# Shaping a minibinder against an RloB family protein

A phenylalanine on one helix of our target, an RloB family protein, lies against the second helix of a 64-residue minibinder. Nearby, the two proteins pair strands, while other parts of the binder meet a further target helix and the N-terminal loop.

Target sequence: MFGRFSLNKQDKISLVFDHDEHTPQELLECFDQAKKSRYDITILFSNICFEVWILMHFEPVTAAYTRKQLFAKLSGEKYFNEEYSRNKGQKINILRDRISTAVKNANRISSPSDESTKIIKKDPYTNVNLYLKDIFQTEQY

Starting binder: MEKRVIVVMMSKVEAVKEFLKNLDGAVLIEKDGKLYLRLKDGELVKVYIASDNIVSKMISEISQ

Folding the sequences together gives this model.
């Protein structure tokens, strides 16, 4: 059993969260509550869902896809070449060599200066690229 | 400066709201090789510490 540790103010929390057809008010409330938190909260947001970021590893994403369309596309021969699902182990190692491509593609649609009121309306959208330093733990010194 | 980056996957607005509401005083615990935040209301929320394999965990753990 691992020990128990309280959160401290220097901890960063990244919430991975999908648009998933929530209303604008619902989304803005989440961004607002995260901003008002005493902790350092970042919402890693993707519209329609996280698979926009995944698809960007393979190609530019400029069309608005539904969740079903993204899952079907990622299942194709050009991509994972097996049924894509979130609860099944995927051949994720093909993504490791494509991260720079994903960043290049995502940088076309997201900017650090985008405010939440603008972000929630963008389709497609992902901001995972903007926080890769945190996600990949570049602070492992 | 030492900073932990804790990653949480949430699928619903109400889950995000309850998480943020109960985050103060939360405790990071390990159970059966997995990490959780035990929130103020006693709820356990599965979390990850950011690392170079976090993308694979995001794919496998994000709920539908």

All structures and effects on binding here are computational predictions, not measurements. Each variant adds mutations to the running best, initially the starting binder.

## D24→Q, G25→W, A26→E

These loop mutations reduce predicted binding. Binder D24 has a salt bridge to target R38 and a hydrogen bond to target Y39, and glutamine keeps neither. Binder E26 gains a salt bridge to target R4 but loses the backbone pairing with target L7, while W25 only grazes the target. The trade appears to cost more than it returns.

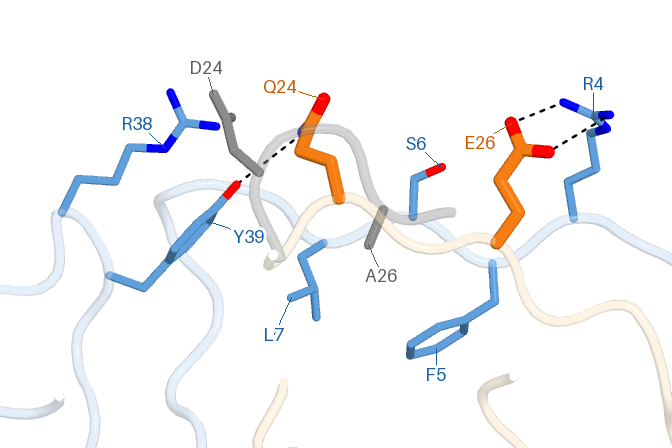
D24→Q and A26→E near target R4, L7, R38 and Y39, with old side chains gray, new ones orange and target residues blue. Here and below, any dashes link polar atoms that lie close in one sampled model; the description keeps to bonds found in a majority of the models.

## R4→K, A50→P, I62→L

Predicted binding improves, and all three carry forward. On the binder's first strand, K4 keeps the salt bridge to target D11 and adds a backbone hydrogen bond to it. In a loop, proline extends position 50's packing from target I135 to F136 and Q137. On the second helix, L62 adds target V16 and a backbone hydrogen bond to target R86. Any of these could contribute.

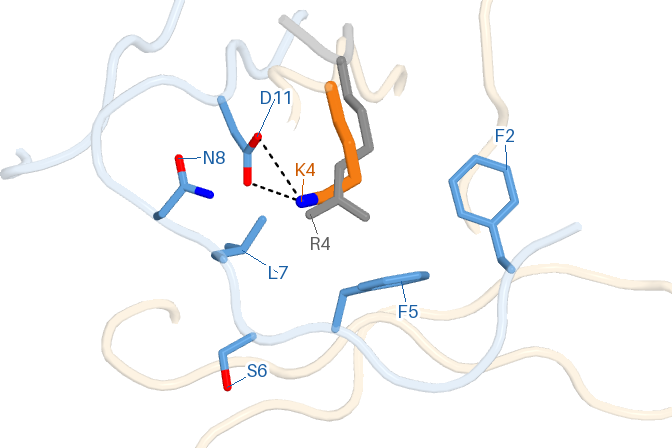
R4→K near target F5, S6 and D11.

## K4→N, M9→N, P50→K

Predicted binding is essentially unchanged, so the running best stays. Binder N4 replaces the salt bridge to target D11 with a hydrogen bond, and N9 largely loses the packing on target V16. Binder K50 retains proline's contacts and adds target D134 and the backbone of K133. Gains and losses may cancel.

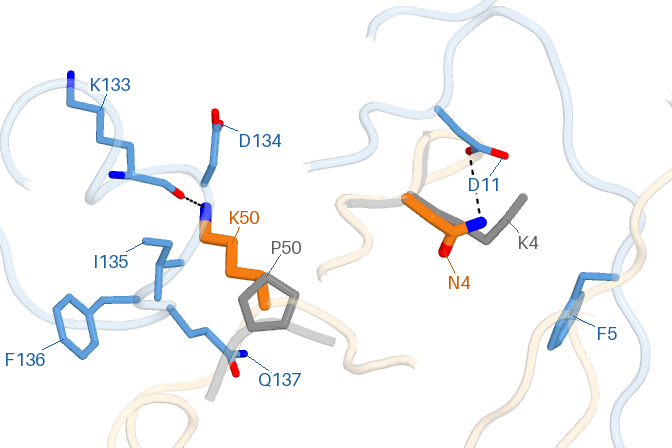
P50→K and K4→N with target D11, K133, D134 and I135.

## E2→P, V16→I, V55→I

This set improves predicted binding and becomes the running best. Binder I55 keeps target F50 and F136 while exchanging I92 for Y141. In the first helix, I16 keeps target F17 and C30 but loses L15, and position 2 remains peripheral. Slightly larger hydrophobic side chains may fit these aromatic surfaces better, though no mutation is isolated.

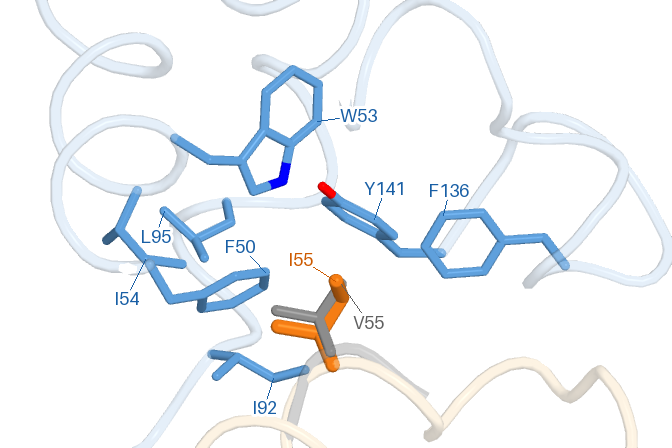
V55→I among target F50, I92, F136 and Y141.

## K12→A, D52→Y

Here predicted binding is reduced. Binder K12 has little contact to lose. At loop position 52, tyrosine leaves target Y141 to lie against I92, R96, I99 and F136, hydrogen bonding to the target backbone as well. The added contacts do not explain the decline.

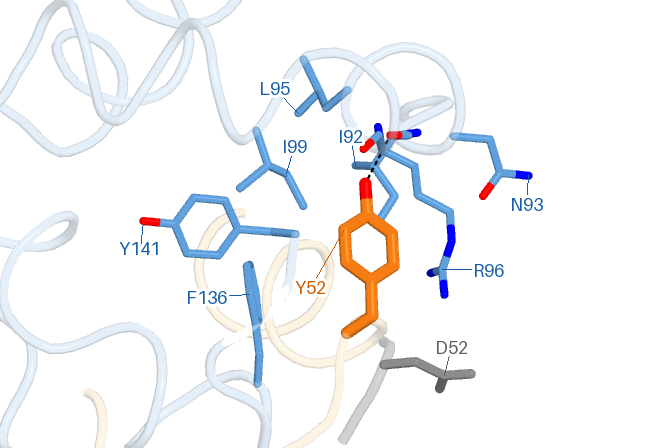
D52→Y near target I92, R96, I99 and Y141.

## V7→I, D52→A

The pair leaves predicted binding about level and is set aside. Strand position 7 keeps target I135 but loses S14, and alanine at 52 gives up target Y141. Neither lost contact seems essential.

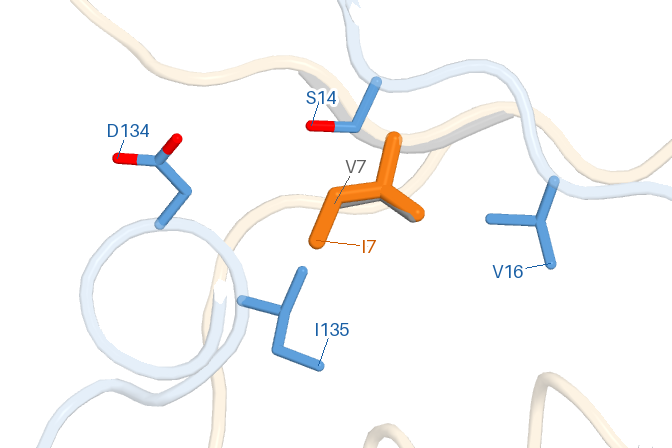
V7→I beside target S14 and I135.

## I6→L, S11→K

Predicted binding is improved, and both mutations join the running best. Binder L6 makes the same backbone hydrogen bonds to target K12 and S14, and loop position 11 still only brushes target H22. Elsewhere, binder P50 gains target D134 while a few other contacts lapse. The contacts offer no clear cause.

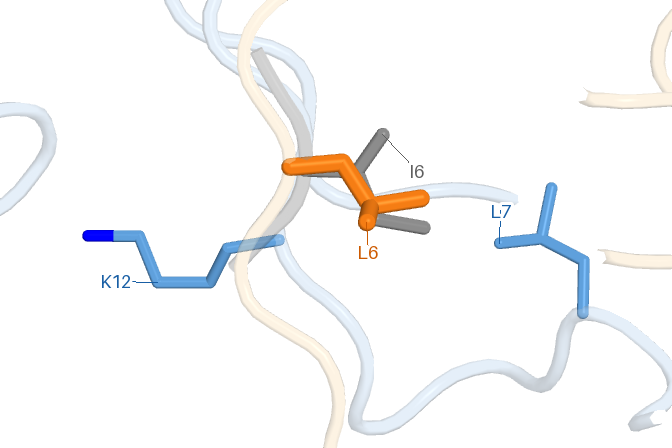
I6→L near target L7 and K12.

## K12→E, L20→K, A26→L

Predicted binding is sharply reduced. In the first helix, binder L20 rests on target L15, Q33 and A34. Lysine abandons the two nonpolar partners and forms a salt bridge with target E29. Binder L26 reaches target Y39 but loses its backbone pairing with L7, and E12 makes no lasting contact. Lost hydrophobic packing and lost pairing are both plausible causes.

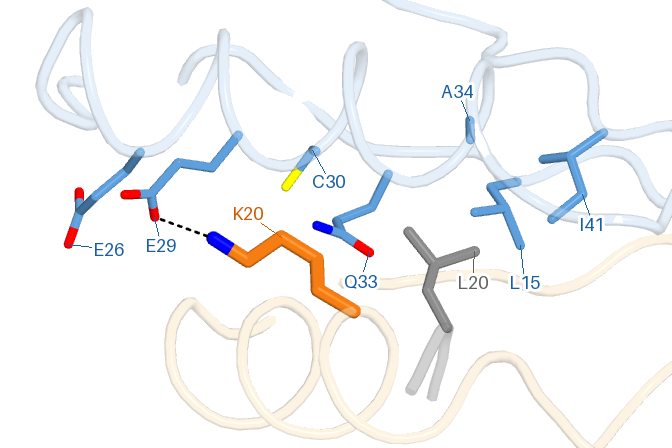
L20→K with target L15, E29, Q33 and A34.

## A26→W, V27→E, L28→Y

The result is a large reduction in predicted binding. On the binder's second strand, E27 adds a salt bridge to target R4, and Y28 adds packing against target F5. Tryptophan at 26, however, loses alanine's backbone bond and packing with target L7. All three larger replacements at 26 lose that bond, suggesting that a small residue fits best, although each comes with other mutations.

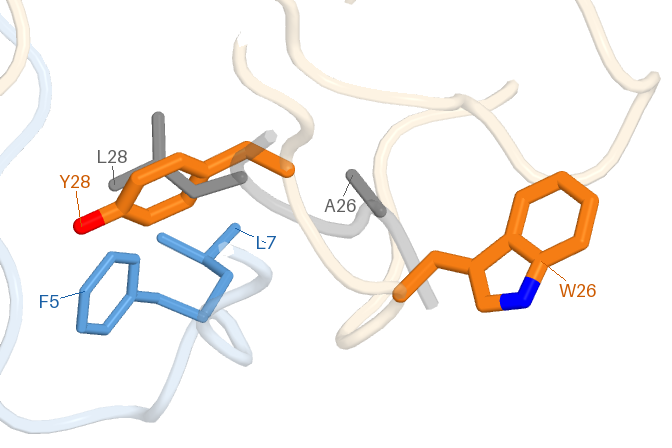
L28→Y and A26→W beside target F5 and L7.

## N53→D, I59→A

Predicted binding hardly moves, and neither mutation is kept. Binder D53 sits at the fringe of the interface. In the second helix, alanine at 59 still meets target F50 and R86, so isoleucine's bulk seems dispensable.

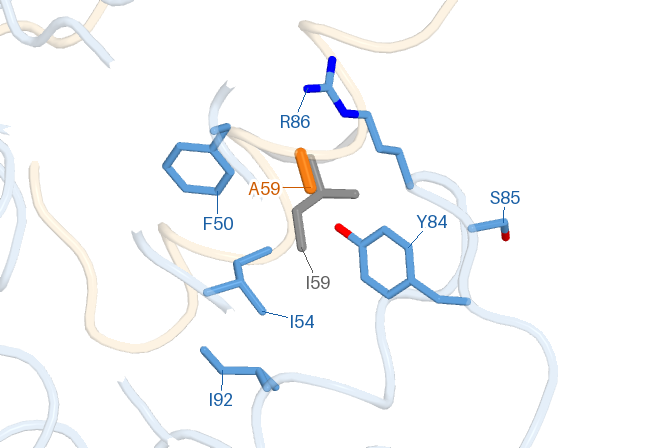
I59→A near target F50 and R86.

## M10→I, I49→F

With predicted binding about unchanged, the running best holds. Binder I10 preserves methionine's packing against target L15 and its backbone bond to V16, as suits a strand-friendly hydrophobic residue. Loop position 49 has no stable target contact with either side chain.

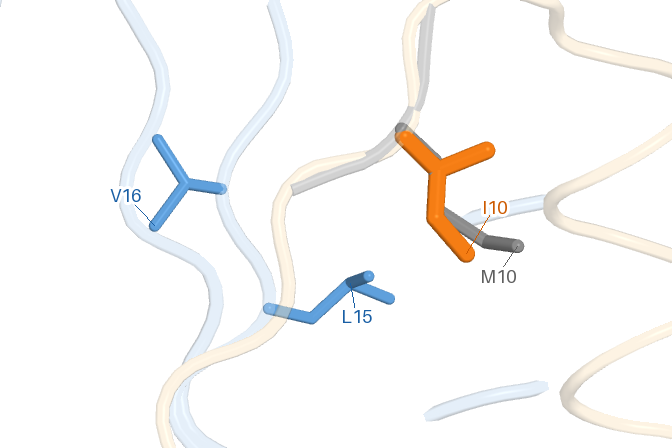
M10→I beside target L15 and V16.

## K4→R, M58→R

These mutations greatly reduce predicted binding. Binder M58 lies against target F50 and I135, whereas arginine holds neither, probably because its charge suits that oily patch poorly. Arginine at 4 keeps the salt bridge to target D11 but loses packing on F5 and hydrogen bonds to S6 and D11. Both changes may matter.

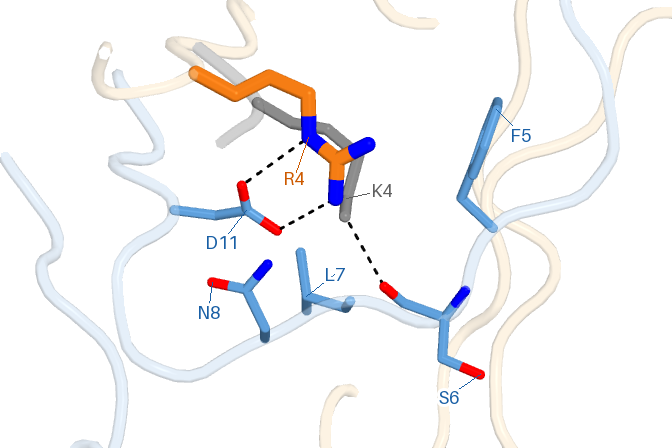
K4→R near target F5, S6 and D11.

## M9→V, I59→A

Predicted binding stays roughly the same, and the running best stands. Valine at 9 maintains the strand's contact with target V16. Alanine at 59 again retains target F50 and R86, further evidence that this position can be small.

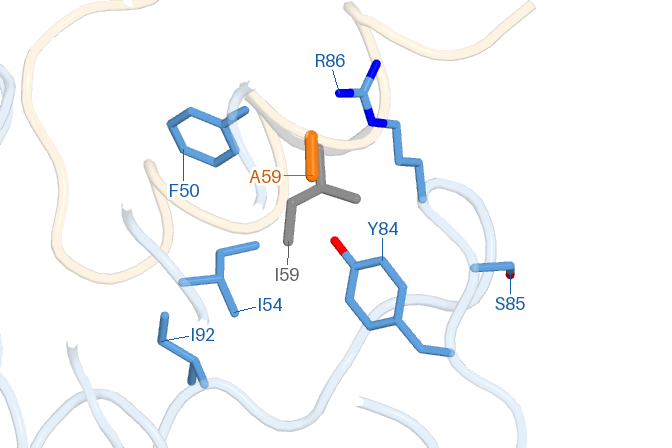
I59→A with target F50, Y84 and R86.

## I16→L, I59→K, L62→A

This variant reduces predicted binding. Alanine at 62 loses leucine's packing on target F50 and its backbone bond to R86. Binder K59 also leaves target F50, turning to the loop from Y84 to I92, while L16 keeps its partners and adds target L15. Uncovering the phenylalanine is a plausible cost.

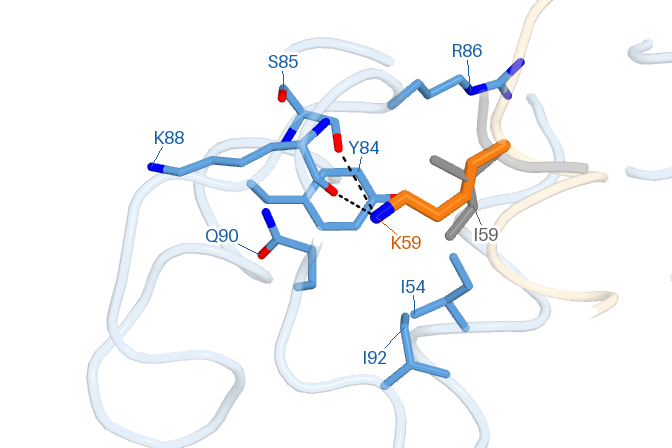
I59→K near target Y84, R86, Q90 and I92.

## V8→E, P50→V, I59→W

Predicted binding is reduced. Binder V8 sits mid-strand, bonding to the backbone of target S14 and V16 and packing against L15. Glutamate loses all of this, and binder K4 loses contacts too, suggesting a disturbed strand pairing. Meanwhile, binder V50 drops target D134, and W59 trades target R86 for I92.

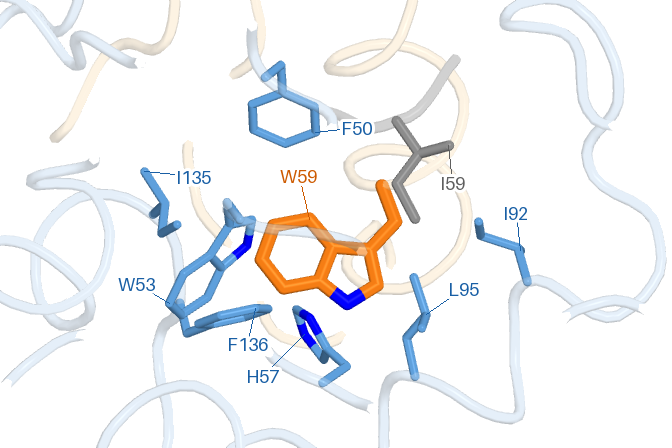
I59→W near target F50 and I92, with the old binder laid onto the new pose.

## V7→A, V13→D, P50→K

A steep reduction in predicted binding follows. Alanine at 7 no longer reaches target I135. In the first helix, aspartate at 13 hydrogen bonds to target H22 but loses C30 and puts negative charge beside target E26. Binder K50 keeps proline's contacts and also appears in an earlier neutral variant, so the other two mutations are likelier causes.

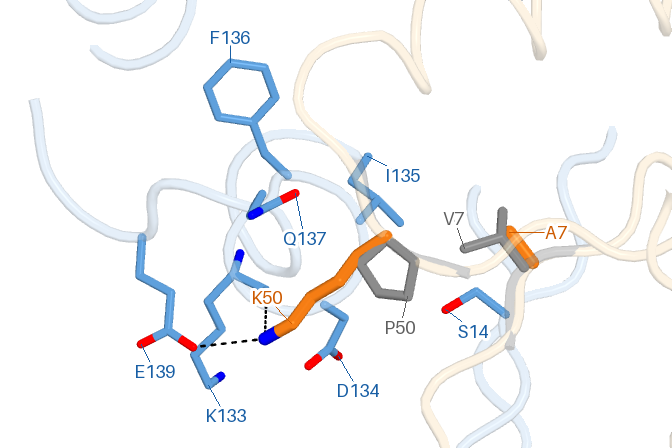
P50→K and V7→A with target S14, K133 and I135.

## V7→I, L23→E, E30→D

Predicted binding is strongly reduced. Binder L23 nestles among target L7, I13 and Y39. Glutamate loses the first two and forms a salt bridge with target R38, while binder D24 loses its own bridge to that residue. Since I7 keeps target I135 and is tolerated earlier, and position 30 is marginal either way, L23→E is the main suspect.

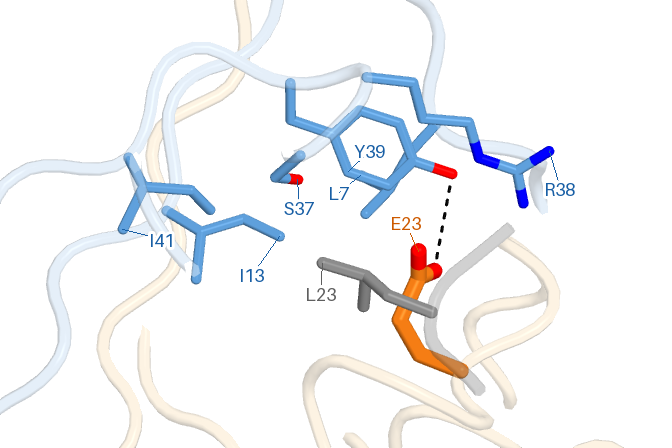
L23→E among target L7, I13, R38 and Y39.

## What this target wants

The overall best design carries E2→P, R4→K, I6→L, S11→K, V16→I, A50→P, V55→I and I62→L. Its predicted binding is greatly improved over the start, and its interface is modelled with confidence.

Final binder: MPKKVLVVMMKKVEAIKEFLKNLDGAVLIEKDGKLYLRLKDGELVKVYIPSDNIISKMISELSQ

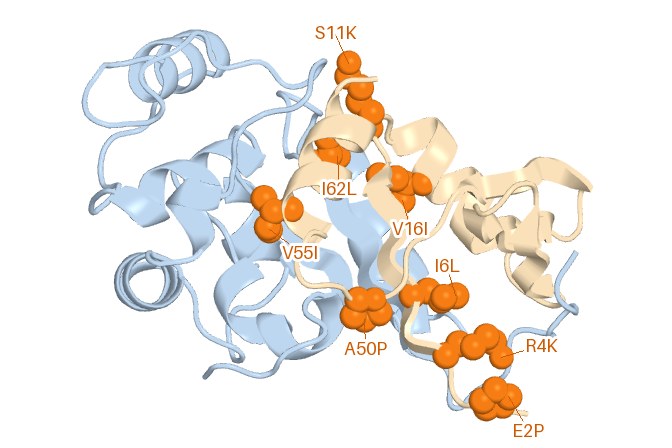
The final complex, with the target pale blue, the binder pale orange and side chains that differ from the start as orange spheres.

The predictions favor a binder strand paired through positions 4, 6, 8 and 10 with target K12, S14 and V16. Lysine at binder position 4 suits target D11, and nonpolar side chains suit binder positions 7, 8 and 10.

Around that strand, they favor hydrophobic residues at binder positions 13, 16 and 20 against the target helix bearing C30, and leucine at 23 against target L7 and I13. In the same binder loop, aspartate at 24 pairs with target R38, and a small residue at 26 preserves the backbone bond to target L7. On the other flank, binder P50, I55, M58 and L62 cover the patch formed by target F50, I135 and F136, while position 59 tolerates alanine.

Because the mutations come in groups, these assignments are inferences. Still, the predictions argue against charge at binder positions 8, 13, 20, 23 and 58, bulk at 26, and trimming 7 or 62 to alanine. Variants that gain a salt bridge while giving up hydrophobic packing or backbone pairing at the mutated positions consistently have reduced predicted binding.